Mutating a helical minibinder against an archaeal ribonuclease HI family protein

The site on this ribonuclease HI family protein from a Candidatus Woesearchaeota archaeon poses a problem of mixed chemistry. Much of it is loop, where exposed backbone and polar side chains lie among small hydrophobic patches and charged groups. A binder has to cover the patches while replacing the hydrogen bonds to water that it displaces. All structures and binding effects described here were computed with a model, not measured.

Target sequence: MTKVIAHADGGSRGNPGRAAIGVVLFDAAGKKLFEYKERIGIATNNIAEYRALIKALELGKRYGNDISVIMDSELIIKQANGQYRVKAKHLLPYYEKVKMLEKGYSFVGYQTVPRNNSKQILADLLVNQALDS

Starting binder sequence: DREEIRRLYGEARRVYERALRRFRGATPEEADRVFEEFQRNMQPLAREVKRLAEELGDRRLANEVQYMIDVVWGIYLEIKQ

Structure prediction before any mutation:
Amino acid sequence: MTKVIAHADGGSRGNPGRAAIGVVLFDAAGKKLFEYKERIGIATNNIAEYRALIKALELGKRYGNDISVIMDSELIIKQANGQYRVKAKHLLPYYEKVKMLEKGYSFVGYQTVPRNNSKQILADLLVNQALDS
Amino acid sequence: DREEIRRLYGEARRVYERALRRFRGATPEEADRVFEEFQRNMQPLAREVKRLAEELGDRRLANEVQYMIDVVWGIYLEIKQ
């Protein structure tokens, strides 16, 4: 059973504004498996965060059957965990995509970490690199 | 600080409600003007509410402001279709 740890981050400049996502995958020993960054057009911060979560689930399937997705967005993580209801109509399709992608895994966990977590900073750097390029 | 974040939240709510009223019956061109005004007024408020929420360790009002932004963006996109 292979476990993947994904740090994901999404952000926009303007909220809504020019947006990007960043994802870094690690194995259970902390070895970096993959980095991904992508400009995603104009989005709100929450849409960018959801797009990053979705991408992490898509990429992680290539590396294992168990995944832990880590983000600094408490709202998105609590919505994915079922602790918060998704109230904004335009977020529902993203939430539903997350739930569909979960079915491809044996286990999916969601956690928050502070923004200054060293691996979360790598994901944030990818977002900024995508927006600055 | 709790009084300041609540004051800023009240301002954000007024900006949000104004955008909702102006979107009613708006053409795509009118919606562009509504959205531009919304962005101009909401961006500094949202930034400051987020900063104060982090200092207070309580993101509830920041989450509500972000909800307002998500709703306005969604309505704007529907009108522009």

The 81-residue binder faced the target with its second and third helices. Helix 2 lay against the target's G14–P16 loop, while helix 3 ran past the target's T44 and N46 and reached L75, K87, A88 and H90. Mutations always refer to the binder. Each variant was built on and compared with the reference, the best design up to that point.

E54L in helix 2 with R59E in helix 3 left predicted affinity about the same. Position 54 only grazed the target's R115 with either side chain. The new E59 put a negative charge near the target's E74, while binder E78 gained packing against the target's H90. These changes may have been minor or may have offset each other, and the starting design remained the reference.

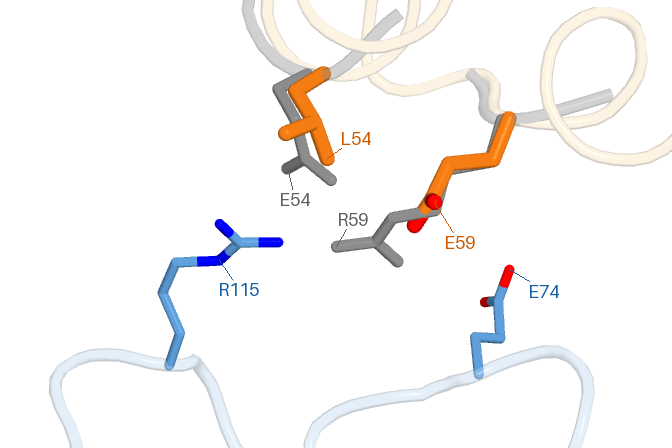
R59E and E54L with target E74 and R115, showing old side chains in gray, new ones in orange and target residues in blue. Each close-up shows one of several predicted models, with close polar atoms joined by dashes; the text counts only contacts that most of the models share.

R59Q with N63F, both in helix 3, outperformed the reference in silico. Position 59 stayed at the fringe of the target's E74. N63 had rested against target L75 alone, whereas F63 also reached E74 and Y84. An aromatic ring covering more of this partly hydrophobic patch is a plausible explanation, though the mutations were not separated. Binder Q43 lost its hydrogen bond and packing with target G14. This variant became the reference.

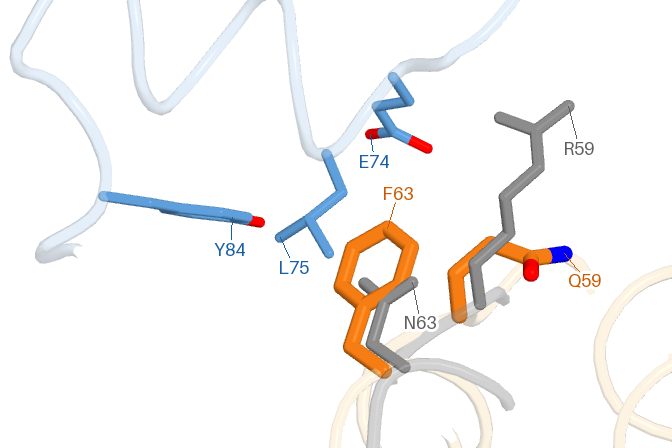
N63F and R59Q with target E74, L75 and Y84.

Q39V in helix 2 with W73Y in helix 3 decreased predicted affinity and was discarded. Valine could not replace the hydrogen bond from Q39 to the backbone of target P16. Y73 retained the tryptophan's contacts with target P16, I42 and T44, and added I47 and a hydrogen bond to the I42 backbone. The lost glutamine bond may have outweighed these additions, or the smaller ring may have fitted less well.

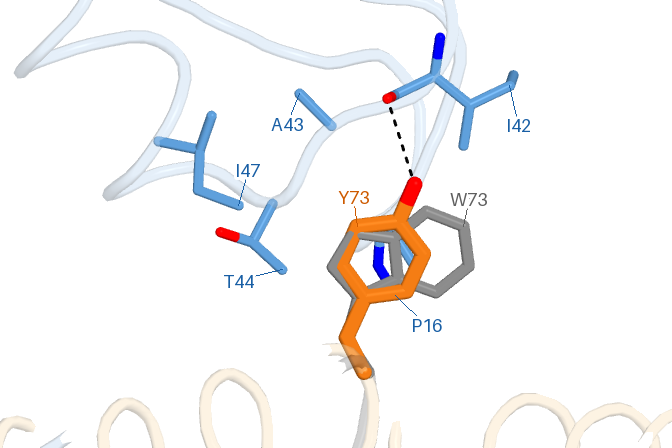
W73Y with target P16, I42, A43, T44 and I47.

Q43M in helix 2 with E64R in helix 3 was predicted to destabilize the complex severely and was rejected. The model could not place the binder reliably, so the new contacts are unknown. Q43 had only brushed the target's G14–P16 loop, but E64 had formed a salt bridge with target K87. Putting a positive charge opposite that lysine is the more obvious suspect.

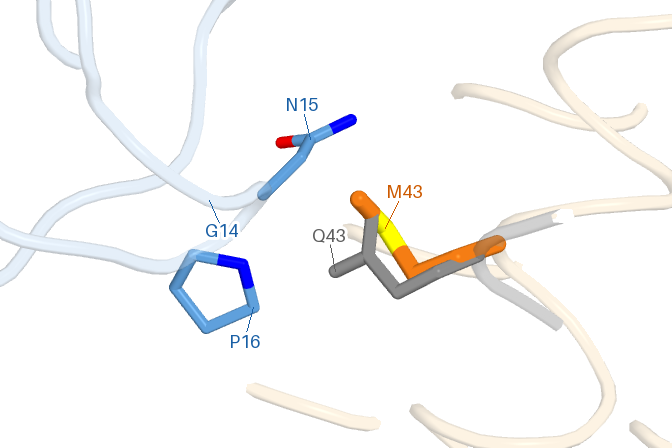
Q43M with target G14, N15 and P16.

I69F with V71L, both in helix 3, underperformed by a wide margin in silico and was dropped. F69 still lay against target N15, and L71 made fuller contact with target A88. Binder Y67 gained contact with target L75 and hydrogen bonds to the K87 and A88 backbone. However, binder E64 lost its salt bridge to K87, Q66 its packing with N46, and G74 its backbone hydrogen bond to H90. The bulkier pair may have shifted the helix away from these partners.

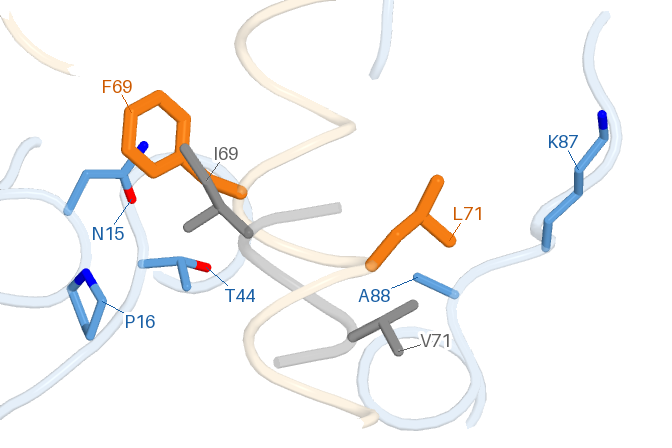
I69F and V71L with target N15, P16, T44, K87 and A88.

Q59R with E78D, both in helix 3, made the binder much less likely to bind, by the model, and neither was kept. The restored arginine remained marginal to target E74. E78 had hydrogen-bonded to and rested against target H90, which the shorter aspartate hardly reached here. That loss could have contributed, but its effect cannot be separated from the arginine's.

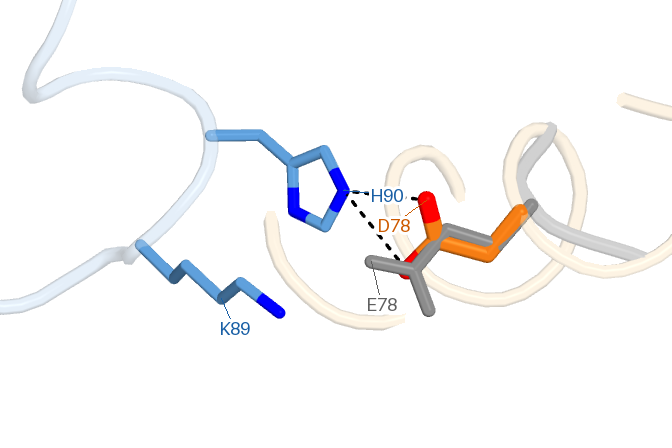
E78D with target K89 and H90.

F63L with Y67A, both in helix 3, was predicted to be very harmful and was set aside. No dependable binding arrangement emerged. F63 had covered target E74, L75 and Y84, and Y67 had lain against target K87 and A88. Replacing both rings with smaller side chains probably removed too much of the packing surface on this stretch of helix.

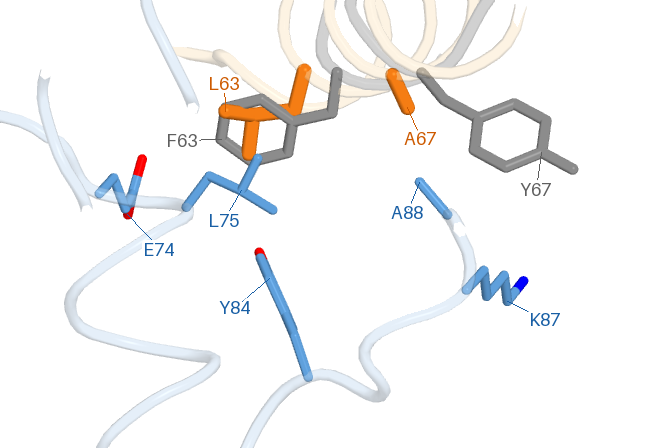
F63L and Y67A with target E74, L75, Y84, K87 and A88.

I5M in helix 1 with I75T in helix 3 increased predicted affinity, and the pair entered the reference. Position 5 had no lasting contact with the target in either form, and position 75 only skimmed target H90 before and after. The contacts do not explain the gain.

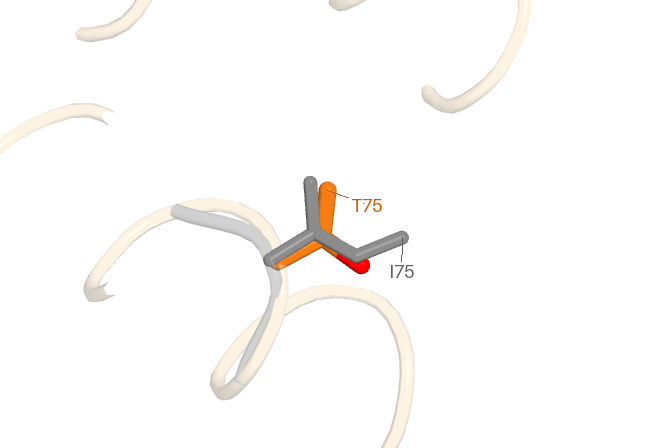
I75T, with no target residue close enough to be drawn.

V34A with Q43E, both in helix 2, was predicted to be harmless but offered no advantage, so the reference stood. Position 34 was off the interface. Glutamate gave up the faint contact between Q43 and the target's G14–P16 loop, and binder Q66 lost a hydrogen bond to target N15. Neither interaction appeared essential in this setting.

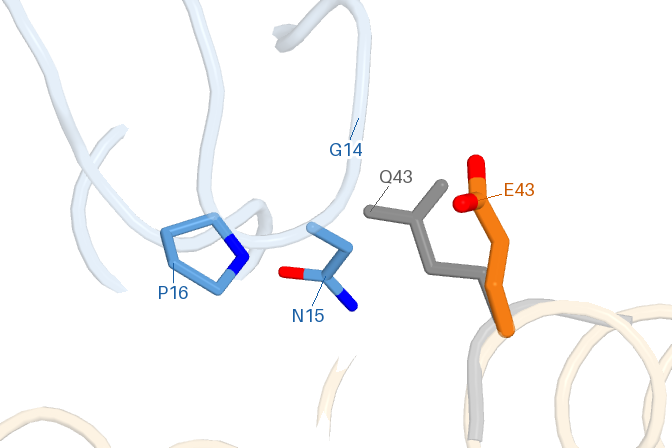
Q43E with target G14, N15 and P16.

L20M in helix 1, again paired with Q43E, performed on a par with the reference in silico and was not adopted. Neither side chain at position 20 engaged the target, and E43 again lost touch with the target's loop. With Q43 so weakly involved, there was presumably little to lose.

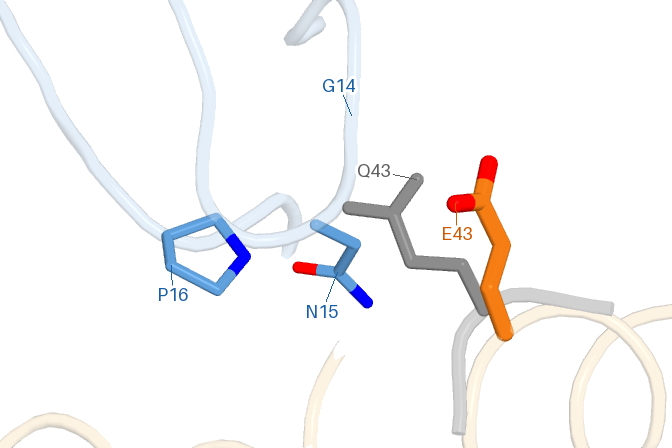
Q43E beside the target loop residues G14, N15 and P16.

R14A in helix 1 with E54D in helix 2 made no appreciable difference to predicted affinity, and the reference was retained. Binder position 14 lay away from the target, and shortening E54 removed only a glancing contact with target R115.

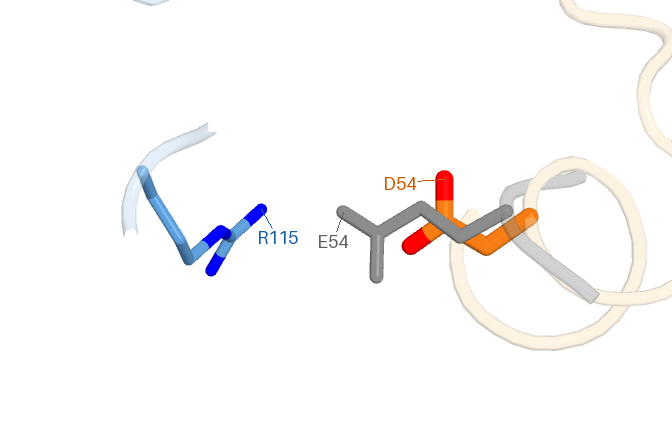
E54D with target R115.

Q39E in helix 2 with E78L in helix 3 sharply decreased predicted affinity and was rejected. The model found no convincing placement for the binder. Q39 had hydrogen-bonded to the backbone of target P16, and E78 to target H90. Glutamate lacks the amide NH2 that can donate to a backbone carbonyl, and leucine's side chain cannot hydrogen-bond, so both links were probably compromised.

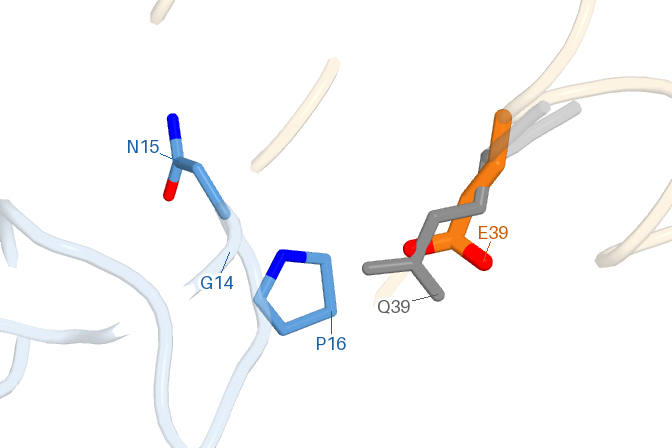
Q39E with target G14, N15 and P16.

K50F in helix 2 with E78D in helix 3 was predicted to stabilize the complex, and this variant became the reference. K50, close to the like-charged target R115 in the starting design, had no persistent contact by now, and F50 touched target N15 only lightly. This time D78 kept the hydrogen bond to target H90, and binder Q43 regained its bond to the G14 backbone. A better-seated helix 2 may account for the gain. Aspartate at 78 was evidently acceptable in this context, so the earlier loss with Q59R cannot be attributed to shortening alone.

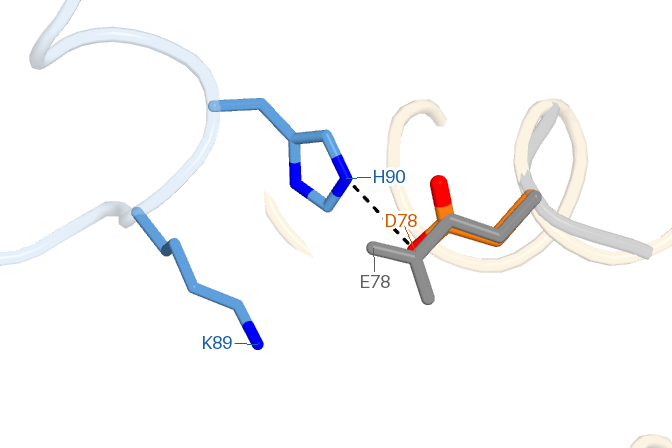
E78D beside target K89 and H90.

Q43E in helix 2 with L77Q in helix 3 underperformed heavily in silico and was discarded. Position 77 had no regular target contact with either residue. Unlike in the earlier Q43E variants, glutamate now replaced a glutamine that lay against target G14 and hydrogen-bonded to its backbone. That could explain the different result, although a polar residue at 77 may also have disturbed the binder's own packing.

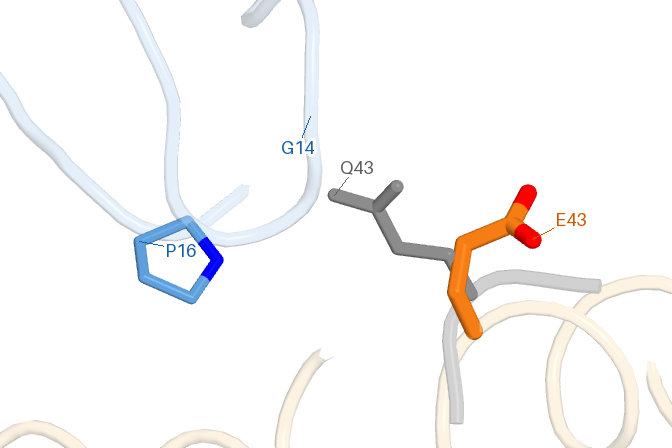
Q43E with target G14 and P16.

With E54D and E55A, both in helix 2, the binder was about as likely to bind, by the model, and the reference did not change. E54 had by now formed a salt bridge with target R115, and aspartate preserved it, suggesting that either acid could serve. Position 55 stayed clear of the target. Binder D70 lost its packing with target L91 at no evident cost.

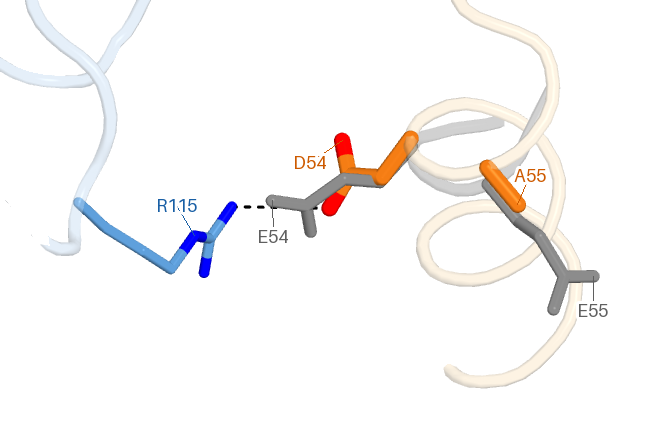
E54D and E55A with target R115.

E54L in helix 2 with Y67L in helix 3 was predicted to be harmful and was not carried forward. L54 gave up the salt bridge to target R115, which had been absent when E54L was tolerated earlier. L67 still met target K87 and A88, but without the tyrosine's broad ring and hydroxyl. Either change could have been responsible.

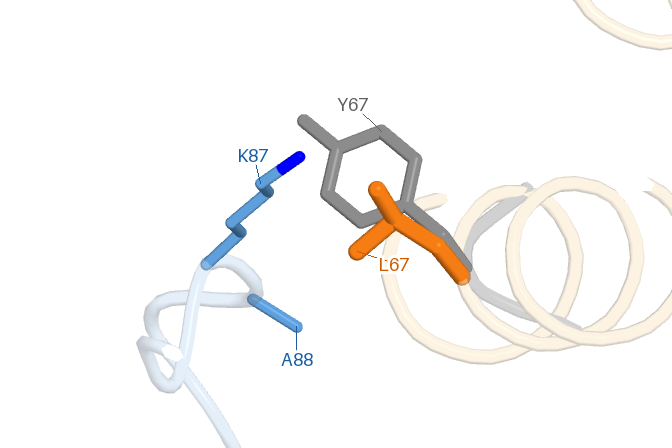
Y67L with target K87 and A88.

For F63Y with W73G, both in helix 3, predicted affinity fell steeply, and the pair was dropped. The binder's position became too uncertain to assign contacts. Glycine removed the indole that had spanned target P16, I42 and T44, and it also tends to weaken helices. This seems a likelier cause than adding a hydroxyl to the ring that had faced target E74, L75 and Y84, but F63Y was not tested alone.

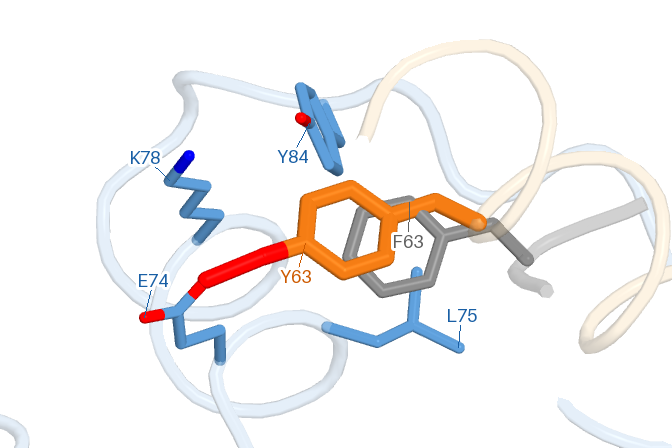
F63Y with target E74, L75, K78 and Y84.

Q39N with Q43S, both in helix 2, was predicted to destabilize the complex strongly and was rejected. Q39 had hydrogen-bonded to the backbone of target G14 and P16, and Q43 to that of G14. N39 only brushed target N15 and P16, and S43 no longer engaged the target. Both replacements were polar, but apparently too short to reach the loop's backbone.

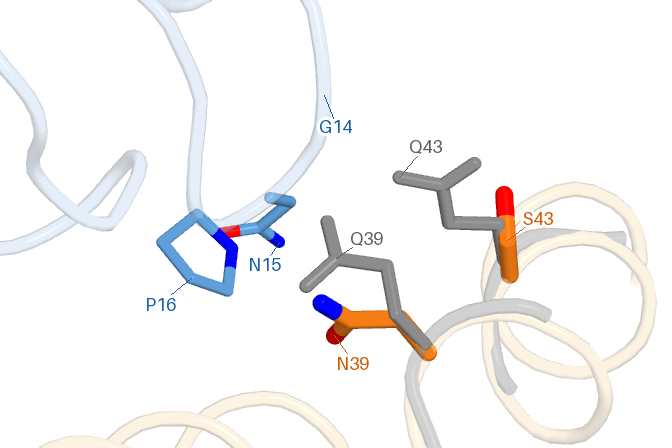
Q39N and Q43S with target G14, N15 and P16.

The best design overall was the reference established by K50F and E78D, which also carried I5M, R59Q, N63F and I75T. It far outperformed the starting design in silico, and its interface was predicted with confidence.

Final binder sequence: DREEMRRLYGEARRVYERALRRFRGATPEEADRVFEEFQRNMQPLAREVFRLAEELGDQRLAFEVQYMIDVVWGTYLDIKQ

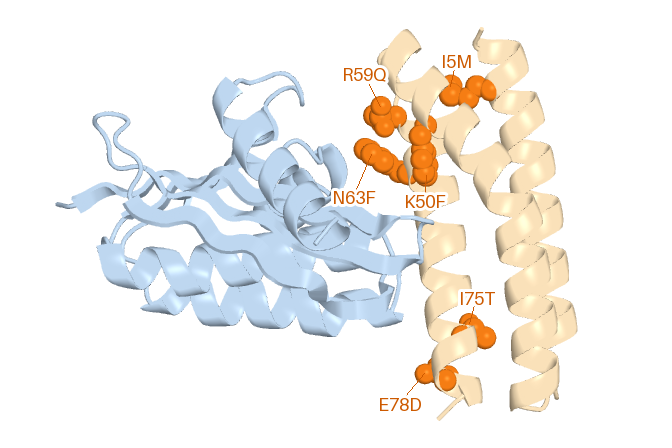
The whole final complex, with the target in pale blue, the binder in pale orange and side chains that differ from the start as orange spheres.

The predictions favor a binder that combines aromatic packing with polar side chains of the right reach, although paired mutations leave each position's share uncertain. On helix 3, they favor F63 over the target's E74, L75 and Y84, Y67 against K87 and A88, and W73 across P16, I42 and T44. On helix 2, they favor glutamine at 39 and 43, long enough to hydrogen-bond to the target's G14–P16 backbone. Acidic residues suit binder position 64 opposite target K87, 54 opposite R115, and 78 opposite H90, with either glutamate or aspartate workable at the latter two in a suitable context. Binder F35 against P16, Q66 against N46, D70 bonded to T44 and N46, and the G74 backbone bonded to H90 also carried the final interface, but were never mutated.

The computed results argue against shrinking the aromatic residues, shortening the two glutamines or replacing them once they are bonded to the loop, placing a positive charge opposite target K87, and enlarging binder positions 69 and 71 together.